Scientist: The target is a bacterial DUF4878 domain-containing protein.

Target sequence: MRIDQRALIIIAITLMPFGCSSKKEIKESPAKPVAREFLQAVSQSDIDAAWNMVNPAQKKMLTIERFKAACKRLLKKVNLDQPTVQIKACTDKDGRAIAHAALVKGSKRFRIDIELWYQNENWVVHLGRDFF

Starting minibinder: SEARRLLREAERLLRRLIREMEAGGSPERIDKLFTRIYQLMQDVQDLLDEEGEDDEELRRRFRELFRRYEEQYPKFRQRRQ

The predicted pose of the binder on its target:
């Protein structure tokens, strides 16, 4: 029983915000893992997961059906089969961040910038022109 | 073209939006303007994609409209410093 209680304490400690990378490099933004998760979801056509990361204010102006269509258009433009996500840099200032990312497959890459906003103590994705 | 007509309407509404924001207009009215312009931009993009539009002037105006929209949006939506 004590081992189970200590394991729960350890689990609770290790469950502190996963948005905070344990590998803290200089100028790493907490928005970086959110951008990575978003692009991973989009690249895997997990529309619901990607949609849940979108700025709520934009979701009031955009339907999930239009978002899905925009993601399909983007993936057709990317034209890479099951790419991996690389985040080259992600810096934030005044509650806004830009993740300079790429979708990579072998020697091919598609560069994409993801803008994120800090709202209600969370980083959310602010959809830019690539999603029109 | 329908895309051009909708783009002109969105551009007109953006000018109205800027005036409302500068005059300290109703947050509700300003929110409705942001929403309407956003929806018009989506309709323009759909029409440009659907028609295979090669009008570079129209695409340039759309990019400028989007840039100006995104310039205003944080002033209204983002928490101020």
């Amino acid at each position: 029983m004590r081992i189970d209680q200590r394991a729960l304490i350890i689990i609770a400690i290790t469950l502190m915000p996963f948005g905070c990378s344990s590998k803290k490099e200089i100028k790493e933004s907490p928005a970086k893992p959110v951008a990575r998760e978003f692009l991973q979801a989009v690249s895997q056509s997990d529309i619901d997961a990607a949609w849940n990361m979108v700025n709520p204010a934009q979701k009031k102006m955009l339907t999930i059906e239009r978002f899905k269509a925009a993601c399909k258009r983007l993936l057709k433009k990317v034209n890479l089969d099951q790419p991996t996500v690389q985040i080259k840099a992600c810096t934030d200032k005044d509650g806004r961040a830009i993740a300079h990312a790429a979708l990579v497959k072998g020697s091919k890459r598609f560069r994409i910038d993801i803008e994120l906003w800090y709202q209600n103590e969370n980083w959310v994705v602010h959809l830019g022109r690539d999603f029109f | 073209s329908e895309a051009r007509r909708l783009l002109r309407e969105a551009e007109r509404l953006l000018r109205r939006l800027i005036r409302e924001m500068e005059a300290g207009g109703s947050p509700e009215r300003i929110d409705k303007l942001f929403t309407r312009i956003y929806q018009l931009m989506q309709d323009v993009q759909d029409l440009l994609d659907e028609e295979g539009e090669d009008d570079e002037e129209l695409r340039r105006r759309f990019r400028e409209l989007f840039r100006r929209y995104e310039e205003q949006y944080p002033k209204f939506r983002q928490r101020r410093q």

Colleague: All structures and outcomes here are computed predictions, not measurements.

Scientist: What does F76W, in the binder's third helix, do?

Colleague: Predicted affinity rises, making this the current lead. Neither ring keeps a steady contact with the target, so the effect may be indirect. Elsewhere, binder Y38 and D49 gain packing against target L62 and R73 respectively, while binder Q78 leaves target R96.

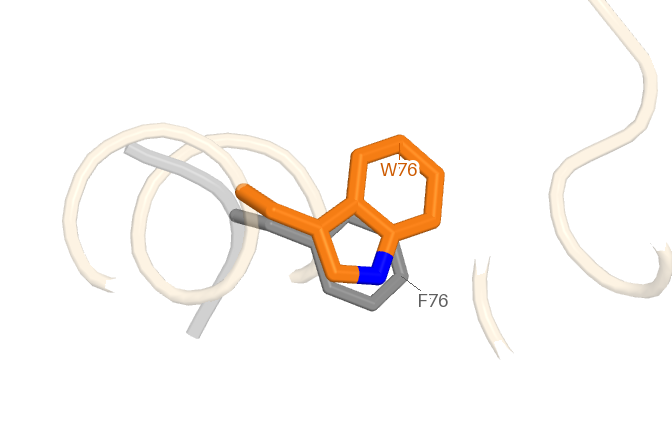
F76W, with the old side chain gray and the new one orange; target residues, blue in close-ups, are too distant to appear here. Dashes in these pictures mark polar contacts in a single prediction; a bond that most other predictions lack is treated as absent in the text.

Scientist: And D31Q+F34L, in helix 2?

Colleague: The pair is computed to be strongly unfavorable and is dropped. Q31 grazes target M61, where D31 has no steady partner, and position 34 only brushes M61 before and after. These contacts don't explain the loss.

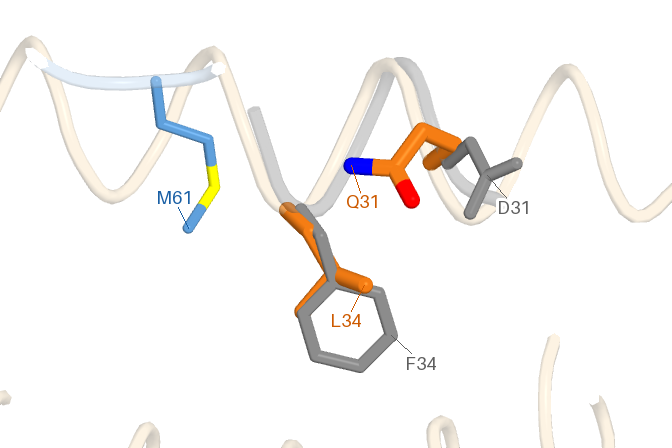
D31Q+F34L beside target M61.

Scientist: Suppose D31Q comes with a helix 3 mutation, as D31Q+R63N?

Colleague: Predicted affinity is about level, so the current lead stays. Binder R63 lies against target R129, two positive charges together, whereas neutral N63 hydrogen-bonds to it. That apparent relief brings no net gain here. The result hints that F34L causes the previous loss, though R63N could be masking a cost of D31Q.

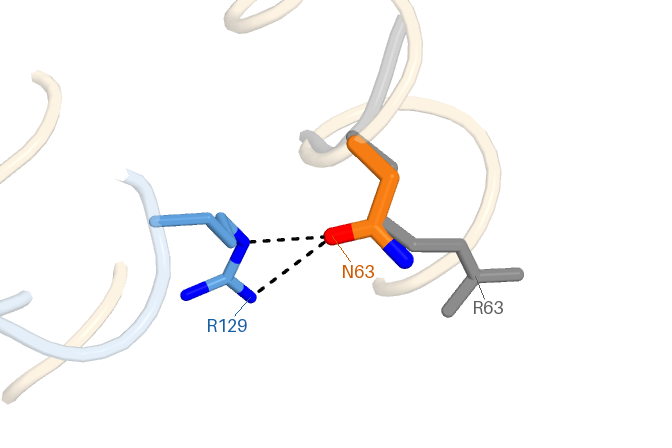
R63N beside target R129.

Scientist: What about Y38W+Q45M, both in helix 2?

Colleague: Predicted affinity falls sharply, and neither is kept. In the current lead, Y38 rests on a hydrophobic patch of target M61, L62 and F132, and binder Q45 also meets F132. The variant has no reliable placement. Tryptophan may be too bulky there, but the two effects can't be separated.

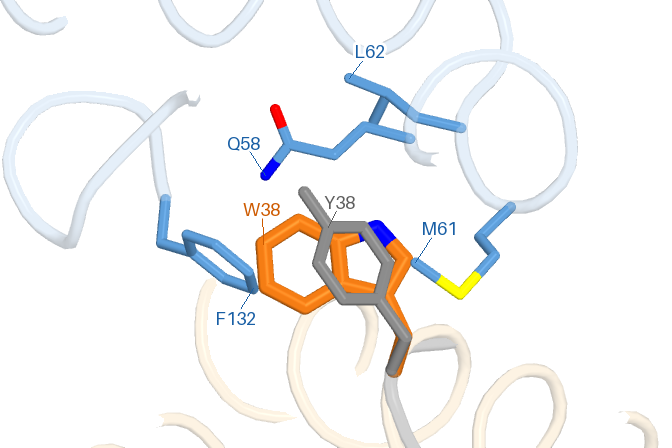
Y38W laid onto the earlier pose, with target Q58, M61, L62 and F132.

Scientist: How does Q45G+R63N fare?

Colleague: It is computed to be favorable and becomes the current lead. N63 again replaces a like-charge pairing with a hydrogen bond to target R129. Glycine gives up most of Q45's contact with target F132, but binder F62 now packs against R129 and F132, and binder Y38 hydrogen-bonds to target Q58. Removing a side chain may let its neighbors settle closer, although the credit belongs to the pair.

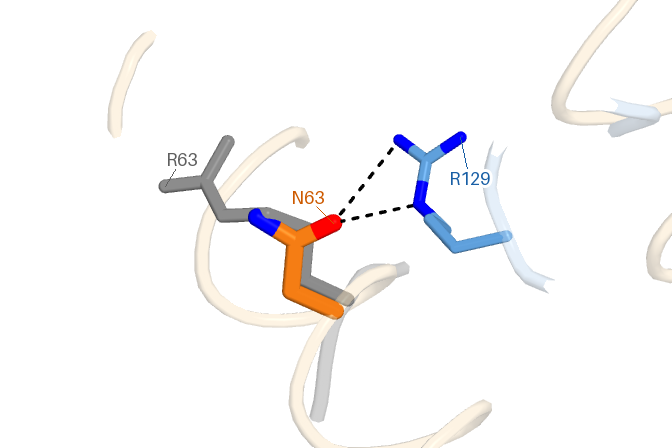
R63N with target R129.

Scientist: What happens with Q39N, in helix 2?

Colleague: Predicted affinity falls steeply, so Q39 stays. The glutamine only skims target M61 and R66, yet with an amide one carbon shorter, the binder can't be placed with confidence. Such light contacts don't account for that.

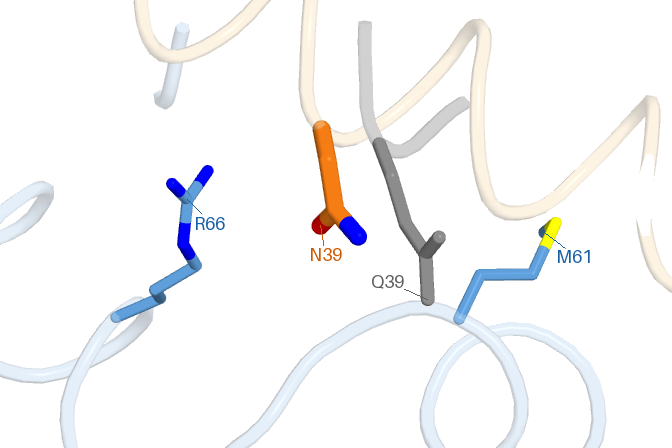
Q39N near target M61 and R66.

Scientist: And Y73F, in helix 3?

Colleague: This step raises predicted affinity and is carried forward. The ring keeps target M61, W117 and H126 and adds A57. Losing the hydroxyl probably suits this largely nonpolar surface. Meanwhile, binder R77 settles against target A57 and near K60, and binder Y38 loses its hydrogen bond to target Q58.

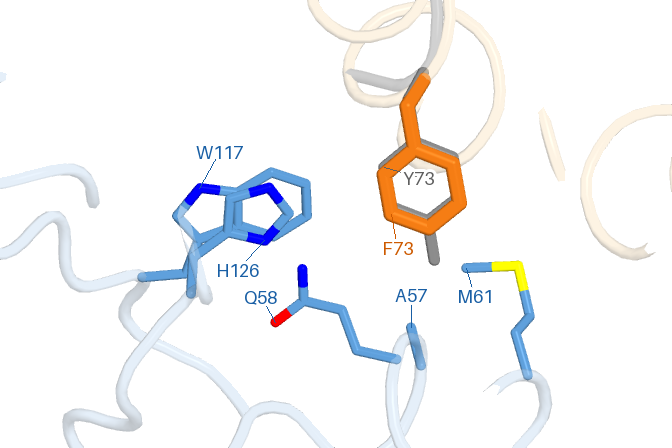
Y73F among target A57, Q58, M61, W117 and H126.

Scientist: What does F73W do at the same position?

Colleague: It is computed to be very unfavorable, and F73 remains. Tryptophan reaches the same target residues plus Q58. However, binder P74 and R77 lose their packing on target W117 and A57 respectively, and binder Q42 loses a hydrogen bond to the target's F131 backbone. The larger ring may push its neighbors out of place.

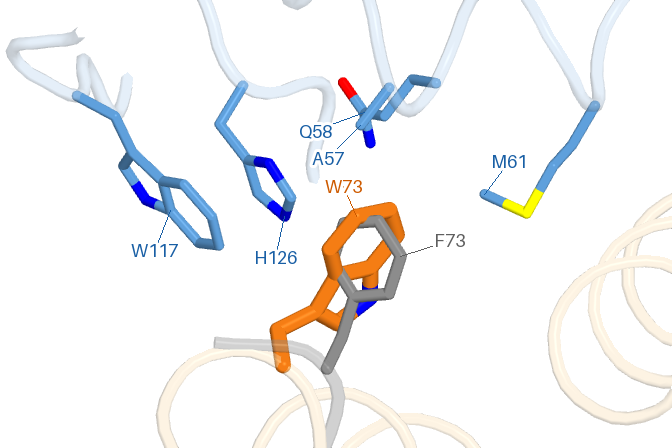
F73W with target A57, Q58, M61, W117 and H126, the old binder laid onto the new pose.

Scientist: How about F66M, also in helix 3?

Colleague: A large fall in predicted affinity rules it out. F66 lies across target G128, R129 and F132, and with methionine no dependable pose emerges. A flexible chain probably can't replace a flat ring on that surface.

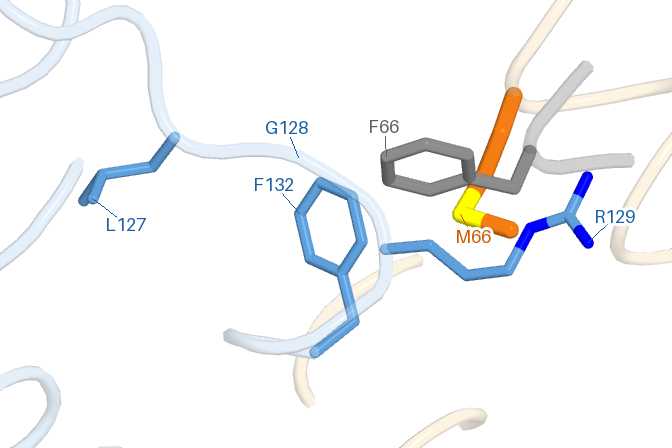
F66M beside target L127, G128, R129 and F132.

Scientist: What comes of Y38V?

Colleague: Predicted affinity falls a long way, so the current lead stands. Valine still meets target M61 and L62 but loses F132, suggesting it is too short to span the patch. Other contacts shift too: binder D49 gains a salt bridge to target K77, while binder D46 loses its bridge to target R66 and binder T35 leaves M61.

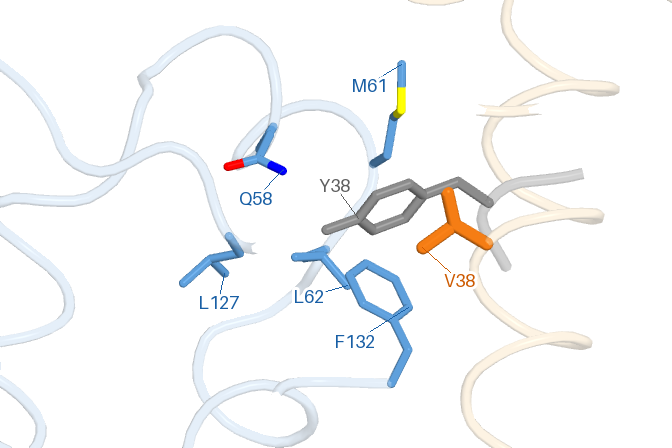
Y38V with target Q58, M61, L62, L127 and F132.

Scientist: And Q39M+R77A, across helices 2 and 3?

Colleague: Together they are computed to be highly unfavorable and are discarded. M39 gains packing and a backbone hydrogen bond with target R66, but binder D46 loses its salt bridge there. Alanine removes binder R77's charge near target K60, along with most of its packing on target A57 and W117. Either mutation could be responsible.

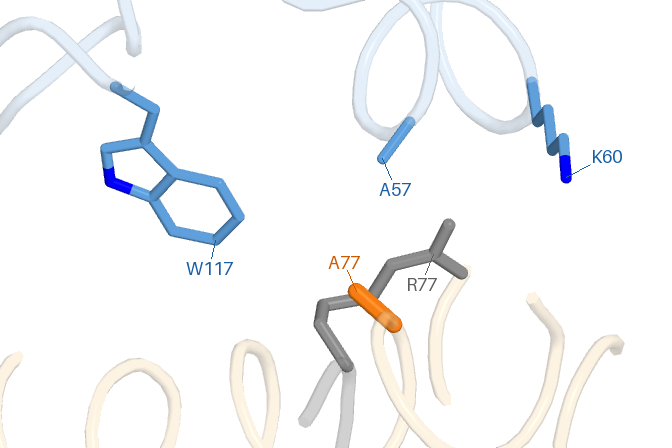
R77A near target A57, K60 and W117.

Scientist: What is the result of Y38H+Q78E?

Colleague: Predicted affinity falls heavily, and both are left behind. The variant's position on the target is uncertain. In the current lead, Q78 has no steady contact while Y38 spans the hydrophobic patch, so the smaller, more polar histidine is the likelier cause, though this step doesn't isolate it.

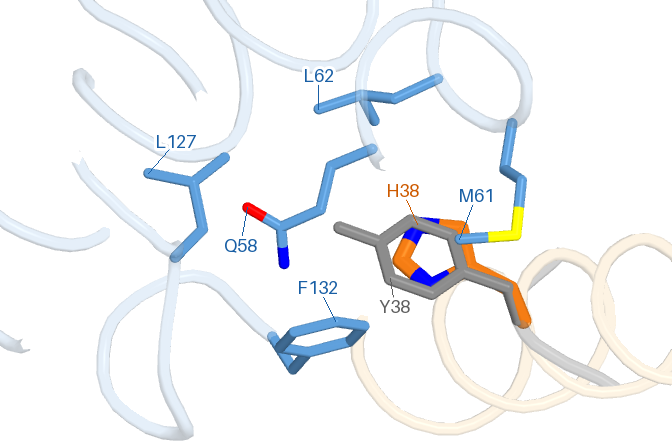
Y38H laid onto the earlier pose, near target M61, L62 and F132.

Scientist: And Y38R+F73H?

Colleague: That combination is computed to be severely unfavorable, leaving the current lead unchanged. Both original rings press on target M61, and the variant finds no trustworthy pose. Charged or polar replacements plausibly suit this nonpolar area poorly, but their shares of the loss are unknown.

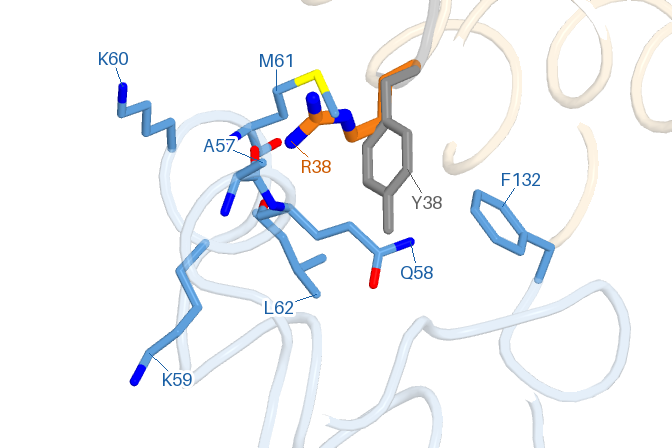
Y38R laid onto the earlier pose, near target K60, M61, L62 and F132.

Scientist: What does F66N give?

Colleague: A steep fall in predicted affinity, so F66 is retained. As with methionine, the complex can't be modelled confidently. Neither a nonpolar chain nor a small amide substitutes, which suggests that target G128, R129 and F132 favor the ring's shape.

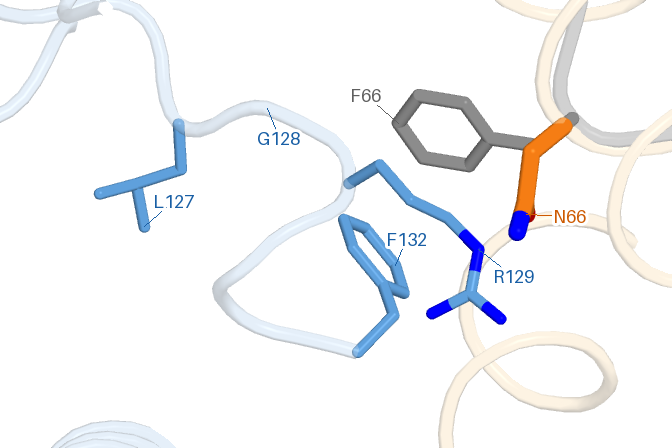
F66N laid onto the earlier pose, with target L127, G128, R129 and F132.

Scientist: How does Q42L+R77V compare?

Colleague: Predicted affinity rises, and both join the current lead. In helix 2, L42 keeps packing against target R66 and F132, while giving up Q42's contact with L62 and hydrogen bonds to R66 and F131. Binder V77 loses target A57 but holds W117, without a positive charge near K60. Binder D49 also gains a salt bridge to target K77. Nonpolar packing with less repulsion may outweigh the lost bonds, though neither mutation is tested alone.

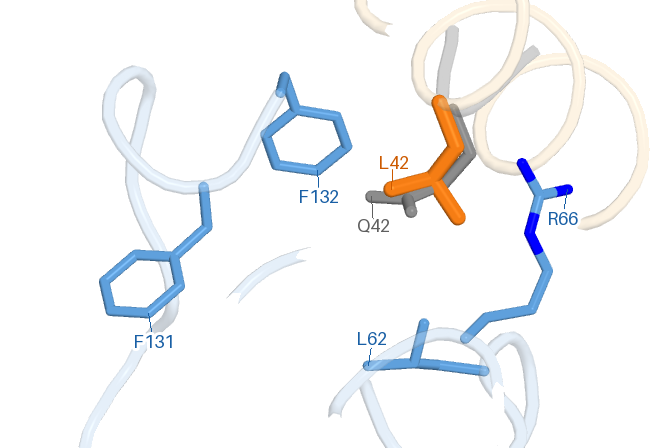
Q42L among target L62, R66, F131 and F132.

Scientist: What about the neighboring mutation M41L?

Colleague: It is computed to be markedly unfavorable and isn't kept. M41 reaches target F132, whereas leucine has no lasting contact. Binder F62 also loses target R129 and F132, and binder D49 loses its bridge to target K77. Methionine's longer, unbranched chain seems to matter here.

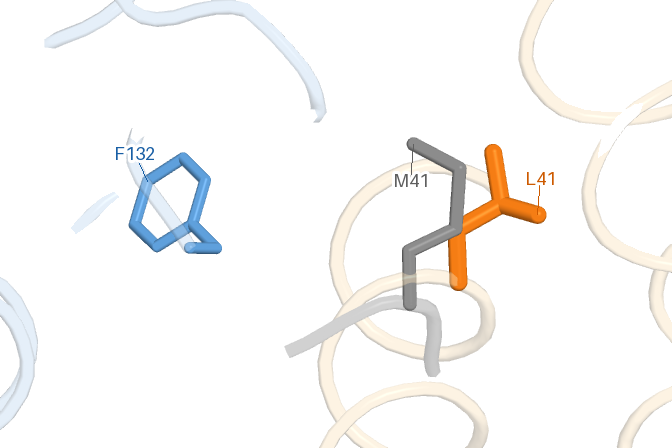
M41L beside target F132.

Scientist: And D46V, further along helix 2?

Colleague: Predicted affinity is essentially unchanged, so D46 stays. Its salt bridges to target R66 and R73 give way to valine packing against R73. The bridges may contribute little overall, or the packing may compensate.

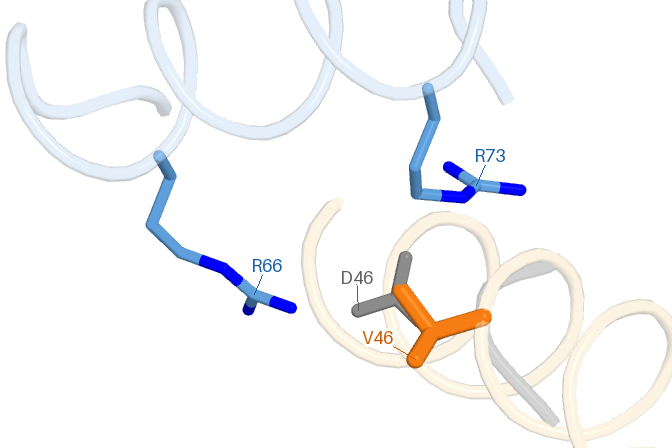
D46V with target R66 and R73.

Scientist: Which design comes out best overall?

Colleague: The one carrying Q42L+Q45G+R63N+Y73F+F76W+R77V. Its predicted affinity is far above the starting design's, and its interface is modelled with confidence.

Final sequence: SEARRLLREAERLLRRLIREMEAGGSPERIDKLFTRIYQLMLDVGDLLDEEGEDDEELRRRFNELFRRYEEQFPKWVQRRQ

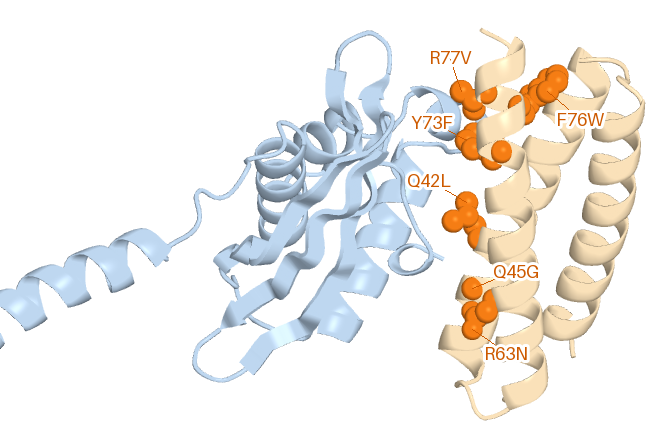
The final complex, with the target pale blue, the binder pale orange and side chains that differ from the start as orange spheres.

Scientist: So what does this target want from a binder?

Colleague: The predictions favor closely fitted nonpolar side chains. Binder Y38 spans target M61, L62 and F132, while binder M41, L42, F62 and F66 gather around that same F132. Binder F73 and V77 cover target W117, with phenylalanine preferred to tyrosine or tryptophan at 73. W76 in the binder is favored without a steady contact.

Around that core, binder D43, D46 and D49 face the target's basic R66, R73 and K77, although valine is tolerated at 46. Neutral residues at binder 63 and 77 avoid like charges near target R129 and K60, but their gains appear only in Q45G+R63N and Q42L+R77V.

The predictions argue against shrinking binder Y38, removing the ring at 66, enlarging it at 73, swapping M41 for leucine, or shortening Q39, however light its contacts look.